Designing an antibody Fv against a bacterial ArsR-family regulator

A glycine in a loop between two helices is the most distinctive residue of this site: with no side chain in the way, a binder can reach its backbone directly. The target is a bacterial ArsR-family transcriptional regulator, and the binder is an antibody Fv. All structures and binding changes here are computed by a predictive model rather than measured.

Target sequence: MPRAAPHRSLRYLQTISLFANLLTMTALLAKLTALANPKRLKILELLAEPGRHFGPGCYDQAAGVCGLYLAQALGISPPTASSHLKLLEQAGFLTAQRIGKFTYFKRTPGASRDLADTIRSL

Starting design: VH: QVQLVQSGAEVKKPGASVKVSCKASGYTFTDYNIHWVRQAPGQGLEWVGWINPGEDDTFYAQKFRGRVTMTRDTSISTAYMELSRLRSDDTAVYYCARFPHPVKTEPSAFAPWGRGTLVTVSS VL: QAVLTQPPSVSGAPGQRVTISCTGSSSNSGGGNRVHWYQQLPGTAPKLLIYENNKRPSGVPDRFSGSKSGTSASLAITGLQAEDEADYYCQSFDVGLKEWVFGGGTQLTVL

This is the structural model for those sequences.
Amino acid sequence: MPRAAPHRSLRYLQTISLFANLLTMTALLAKLTALANPKRLKILELLAEPGRHFGPGCYDQAAGVCGLYLAQALGISPPTASSHLKLLEQAGFLTAQRIGKFTYFKRTPGASRDLADTIRSL
Amino acid sequence: QVQLVQSGAEVKKPGASVKVSCKASGYTFTDYNIHWVRQAPGQGLEWVGWINPGEDDTFYAQKFRGRVTMTRDTSISTAYMELSRLRSDDTAVYYCARFPHPVKTEPSAFAPWGRGTLVTVSS
Amino acid sequence: QAVLTQPPSVSGAPGQRVTISCTGSSSNSGGGNRVHWYQQLPGTAPKLLIYENNKRPSGVPDRFSGSKSGTSASLAITGLQAEDEADYYCQSFDVGLKEWVFGGGTQLTVL
């Protein structure tokens, strides 16, 4: 049943639409903000084809690349790399998995495509 | 030409500090890390730490933490290493070396090196 | 102690082949950790000789070569010449220490 209430006011429907648009823009802005950094863009590039950039011991096919190797690859300290990786993970672009004392990162499947589709539909 | 020009030799007493400079030319200073490596007389190479001049980010070998500070002045493309509370076993040649960011297509290794700065610590 | 182990010295006659080993662990020379080699002529700064296990920078003769298997790396010098008499250091990143580490160095004597 697509409409349940013929008595809904135009102001109520306009308010729901405005709220939904604000939520969509807030989520989009968070994702774009997470990408607005050269190091974070490079992290995504490296993790698109980790076998091209990292050897078998640096990279686990199921879990991704160790964060310490990503820090080394970018010429930044482990704390600085951890901050970048956290921002990307929180925005949905990476997943993290701890194996022993190391944390591995890989791209979230479909996250970049979903963002691109959102931008195209604006 | 890519060059790293280091400050001159220093003679210090135990307990003093020394600050060695490394002036870069021939490339964009903020695009490359500067590493510091020392070599005691007749001994091997020992890594001290690095500075990322673009982000002003540093990382020191555990052996030197608390005694070493690395800084830079981007207006004159110069990196500095300061070592405090000097001991006689800090007597060494101190080298700076450039390390390209691996995200570039350049070799991921130390090239070039400065000619070294001899620091002698004696009473 | 050095985290990367090299023989303290090697020697060879002109024209011979010599090898210098560099042995570490999974945290430094194993897995995807890359090994670099430096030549240090007497009284000079080190010079990059081999990078990323087996690559030669421009200007390094092809009689210098590198290889790596597991935690072990090797520098080979063929057609040994008097000018090759120098100290040789291997180097890698140690992911456990988060530090760059050097081997103890190998003094090459040309007989």

The prefixes H: and L: mark the binder's heavy and light chains, and unprefixed residues belong to the target. Numbering is sequential along each chain.

In the starting model, H:Asn33 and H:Asn52 hydrogen-bond to the backbone of that glycine, Gly75, while H:Trp50 and H:Phe59 cover the stretch from Gly75 to Pro78. The light chain rests on the helical residues Leu68, Tyr69 and Gln72. Each variant is made from, and compared with, the best design so far, called the working design.

The first mutation, L:W100D in CDR-L3, gives a large predicted loss. L:Trp100 lies against Gln72, and with aspartate there the model cannot place the binder reliably. Trading a broad ring for a small charged group may be costly in these surroundings, but there are no trustworthy new contacts to confirm it. The starting design stays.

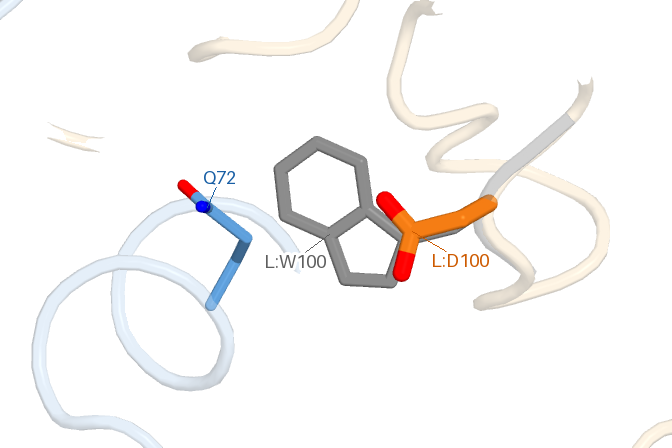
L:W100D near Gln72, with the variant laid onto the earlier pose; close-ups show the old side chain in gray, the new one in orange and target residues in blue. Only one of the repeated predictions is pictured each time, with dashes for its possible hydrogen bonds; some don't hold up in repeat predictions, and the text doesn't count them.

Pairing H:N33F in CDR-H1 with L:V95E in CDR-L3 ranks far worse and is dropped. Phenylalanine cannot make the asparagine's hydrogen bond to Gly75, and glutamate brings charge to where valine meets Leu68 and Tyr69. Either could do harm, but the modelled complex is uncertain, and the two effects cannot be separated.

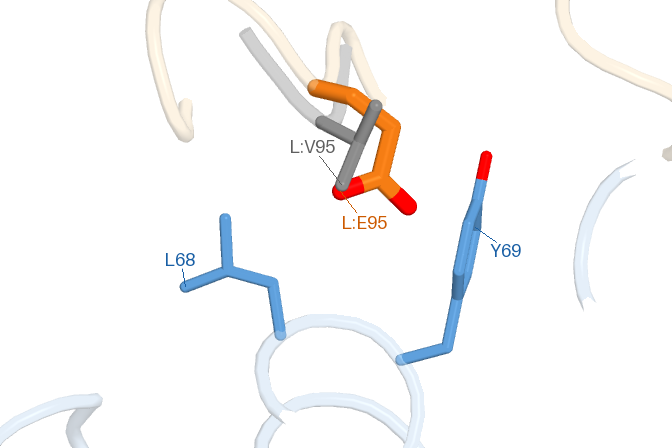
L:V95E beside Leu68 and Tyr69, with the variant overlaid on the earlier pose.

With L:K98A in CDR-L3, predicted affinity rises sharply. The lysine leans on Leu68, whereas the alanine only grazes Pro78, so the new contact hardly explains the gain. Perhaps removing a long, charged side chain from beside a hydrophobic leucine lets the binder settle better. This variant becomes the working design.

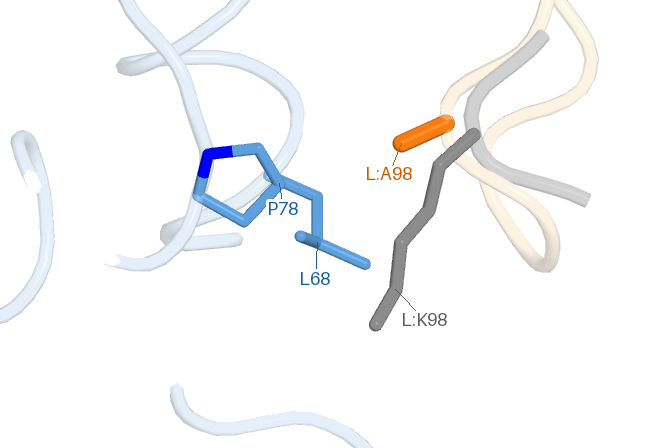
L:K98A with Leu68 and Pro78.

H:P102S in CDR-H3 ranks about the same. Although the proline touches Ala73 in the starting model, it has no consistent contact in the working design. Serine sits against Ala73 and makes a backbone-to-backbone hydrogen bond with it. Any benefit may be offset by losing proline's rigidity, and the proline is kept.

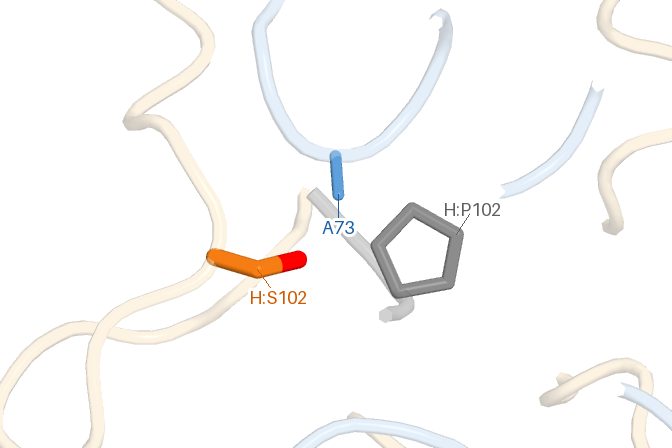
H:P102S near Ala73, with the old binder laid onto the new pose.

Combining H:I34M in CDR-H1 with L:W100D is computed to be favorable, and both enter the working design. Neither isoleucine nor methionine holds a contact with the target, and the aspartate gives up the tryptophan's packing against Gln72, so contacts do not explain the gain. Recall that L:W100D alone ranks far worse in the starting design. The methionine may adjust packing inside the antibody, or L:Ala98 may change what CDR-L3 tolerates, but no variant separates these possibilities. A mutation's result belongs to the sequence in which it is tried.

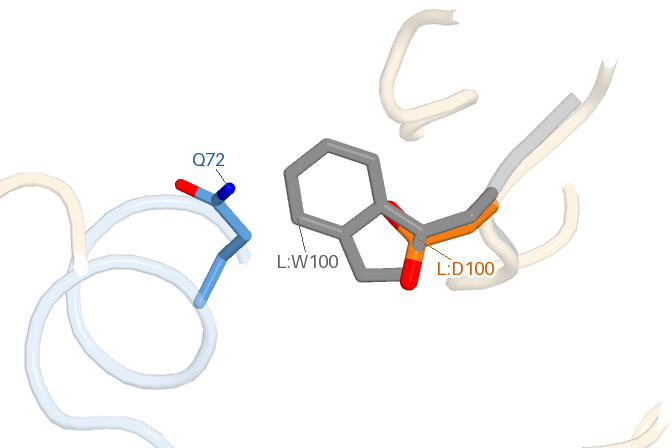
L:W100D and the target's Gln72.

L:R34T in CDR-L1 leaves predicted affinity essentially unchanged. The arginine hydrogen-bonds to the backbone of His53, while the shorter threonine has no lasting contact; elsewhere, H:Pro102 comes against Gln72. The hydrogen bond appears either dispensable or compensated, and the mutation is not adopted.

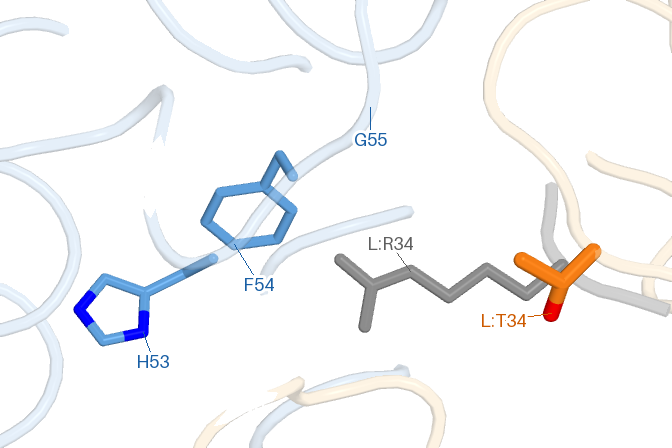
L:R34T with His53, Phe54 and Gly55.

H:W50I in CDR-H2 is computed to be strongly unfavorable. The tryptophan spans Gly75, Ile76 and Ser77, and the isoleucine variant has no dependable binding arrangement. Isoleucine is hydrophobic too, so the likely requirement is shape: a wide, flat ring can cover exposed backbone that a small branched side chain cannot. H:Trp50 stays.

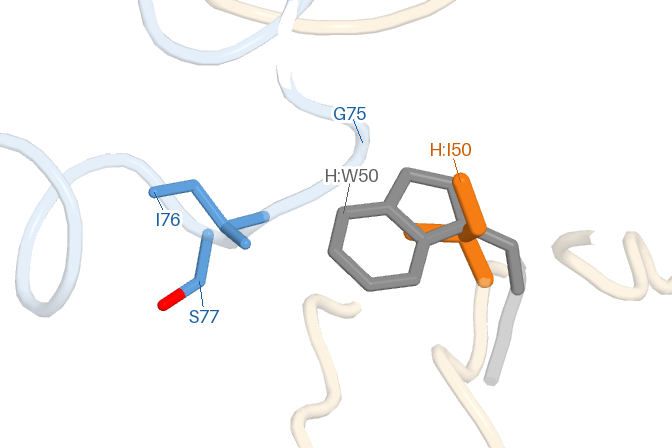
H:W50I beside Gly75, Ile76 and Ser77.

H:F59P, also in CDR-H2, brings a large predicted loss and is set aside. The phenylalanine rests on Ser77 and Pro78, and with proline the binder's placement becomes uncertain. Proline both removes the aromatic surface and constrains the backbone, so this variant alone cannot tell us which matters.

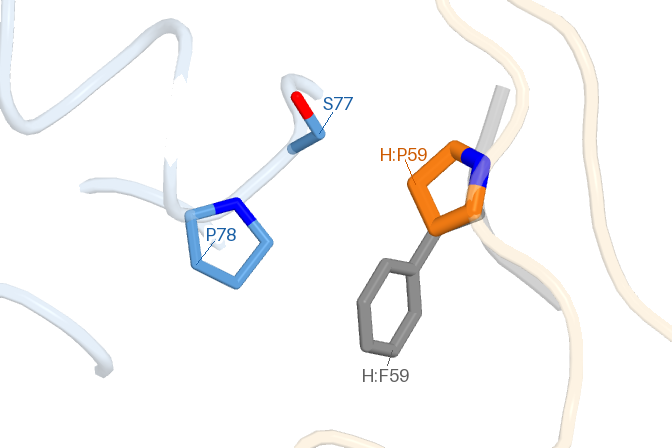
H:F59P near Ser77 and Pro78, with the variant superimposed on the earlier pose.

The variant carrying H:A109E in CDR-H3 ranks better and becomes the working design. Neither alanine nor glutamate engages the target consistently. Along the same loop, however, H:Pro102 gains packing against Gln72, and H:Val103 against His53. The glutamate plausibly acts indirectly, favoring a loop shape that presents these residues to the target.

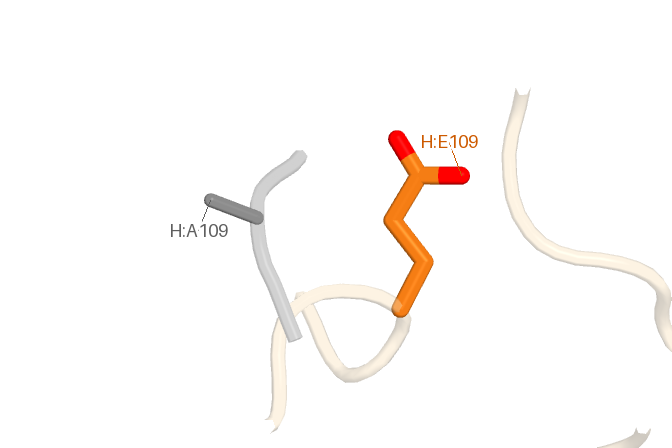
H:A109E, with the old binder laid onto the new pose and no target residue near enough to draw.

Predicted affinity falls with H:F59E in CDR-H2. Glutamate only brushes Ser77 and Pro78, where phenylalanine fits closely. Aromatic rings stack well against proline, and a flexible, charged side chain is a poor substitute. Together with H:F59P, this suggests that the ring itself matters, with proline perhaps adding a backbone penalty. The phenylalanine is retained.

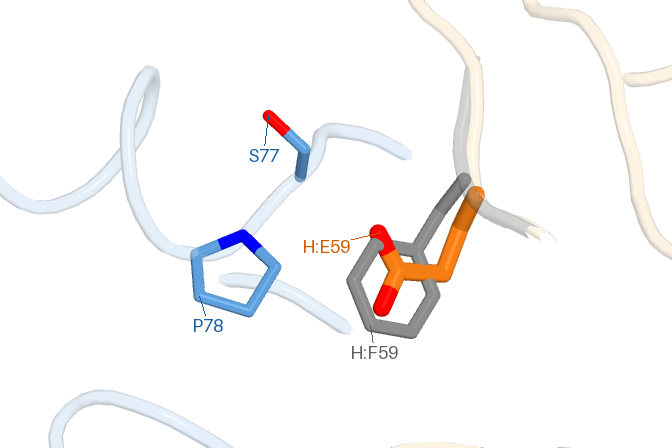
H:F59E with Ser77 and Pro78.

H:V103T in CDR-H3 is computed to be roughly neutral. Valine touches Leu46, His53 and Ala73, while threonine, similar in shape but with a hydroxyl replacing a methyl, keeps only Ala73. A small branched side chain may be enough here, even with less packing. The working design keeps valine.

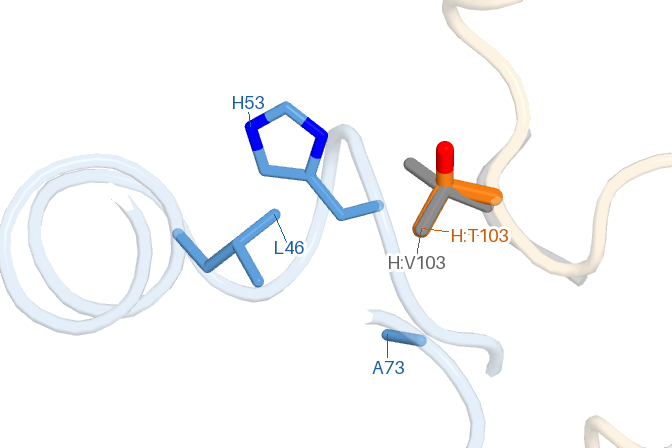
H:V103T among Leu46, His53 and Ala73.

L:G31Q in CDR-L1 produces no clear predicted gain or loss and is not carried forward. A glancing contact with Gly57 gives way to an equally light one with Pro56. Elsewhere, H:Thr105 picks up packing against Arg52, and L:Asn33 loses its packing against Tyr69. The position seems peripheral, and those shifts may cancel.

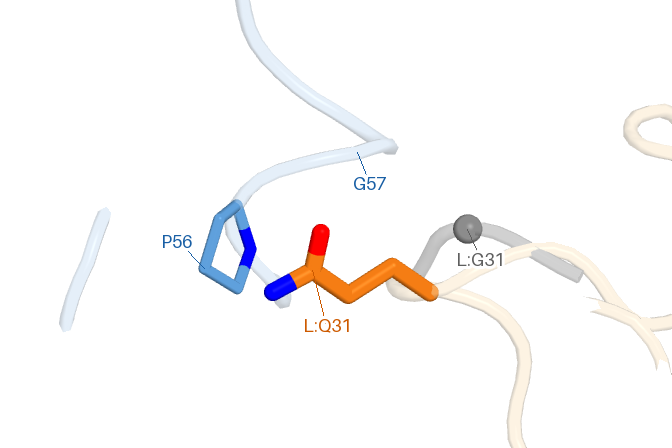
L:G31Q near Pro56 and Gly57.

With H:K104V in CDR-H3, predicted affinity stays about level. The lysine hydrogen-bonds to the backbone of Gly51, pairs its own backbone with that of His53, and lies along His53 and Phe54. Valine retains only the packing against His53. Exposed hydrogen bonds compete with water, which may explain why losing them costs so little. The lysine remains.

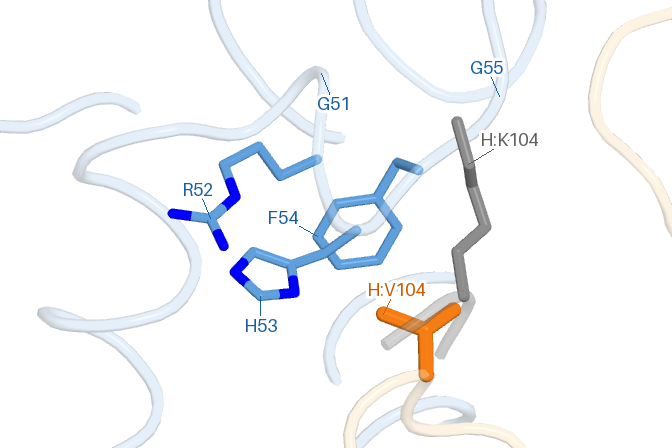
H:K104V alongside the target stretch from Gly51 to Gly55.

Together, H:N52L in CDR-H2 and L:V95H in CDR-L3 rank far worse, and neither is kept. Leucine loses the asparagine's hydrogen bond to Gly75 and merely skims Lys39, Gly75 and Ile76. Histidine keeps valine's contacts with Tyr69 and Phe102 and adds a hydrogen bond to Tyr69, but loses Leu68, while L:Phe93 comes away from Tyr69. The lost backbone bond, the disturbed hydrophobic patch or both could be responsible.

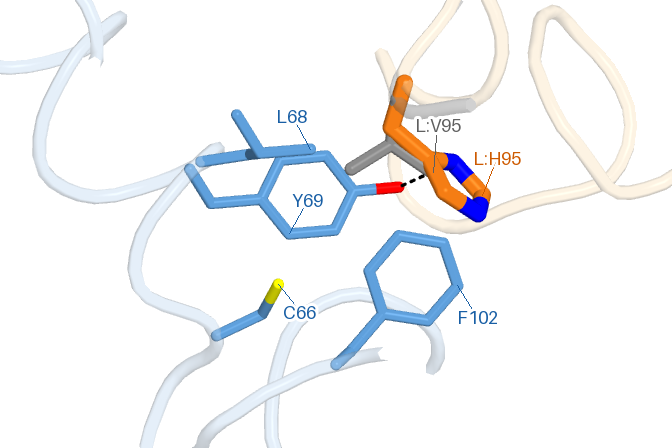
L:V95H with Cys66, Leu68, Tyr69 and Phe102.

The best design overall carries L:K98A, H:I34M, L:W100D and H:A109E. It ranks far better than the start, and its interface is predicted with confidence.

Final design: VH: QVQLVQSGAEVKKPGASVKVSCKASGYTFTDYNMHWVRQAPGQGLEWVGWINPGEDDTFYAQKFRGRVTMTRDTSISTAYMELSRLRSDDTAVYYCARFPHPVKTEPSEFAPWGRGTLVTVSS VL: QAVLTQPPSVSGAPGQRVTISCTGSSSNSGGGNRVHWYQQLPGTAPKLLIYENNKRPSGVPDRFSGSKSGTSASLAITGLQAEDEADYYCQSFDVGLAEDVFGGGTQLTVL

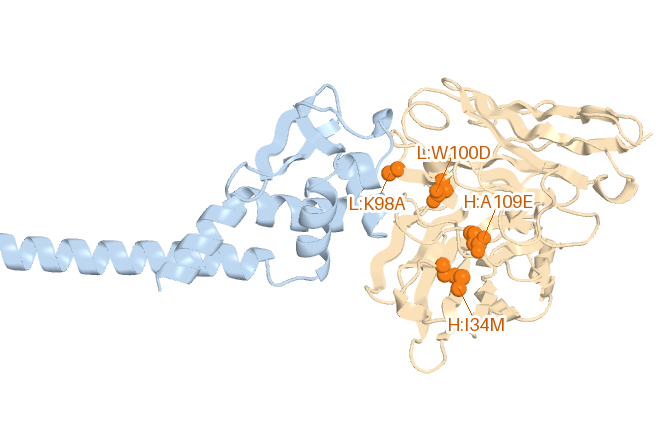
The final complex, with the target in pale blue, the binder in pale orange and side chains that differ from the start as orange spheres.

The predictions favor a binder that covers Gly75 to Pro78 with aromatic side chains. H:Trp50 and H:Phe59 have the clearest support, since each single replacement tried ranks worse. Around them, short polar residues suit the exposed backbone: H:Asn33 and H:Asn52 bond to Gly75, and the untested H:Asp57 to Ser77 and Thr80. On the light chain, L:Val95 offers a compact hydrophobic partner for Leu68, Tyr69 and Phe102, with L:Phe93 against Tyr69 and Gln72. The evidence for the two asparagines and the valine comes only from paired mutations.

CDR-H3 reaches His53, Gln72 and Ala73, and H:Glu106 forms a salt bridge with Lys42, yet H:Pro102, H:Val103 and H:Lys104 each tolerate the substitution tried. The predicted gains come with residues that have little or no direct contact: a small L:Ala98, an acidic H:Glu109, and H:Met34 together with L:Asp100. The predictions argue against stripping the CDR-H2 rings, restoring L:Lys98, or making a Gly75-binding asparagine hydrophobic while also making L:Val95 polar.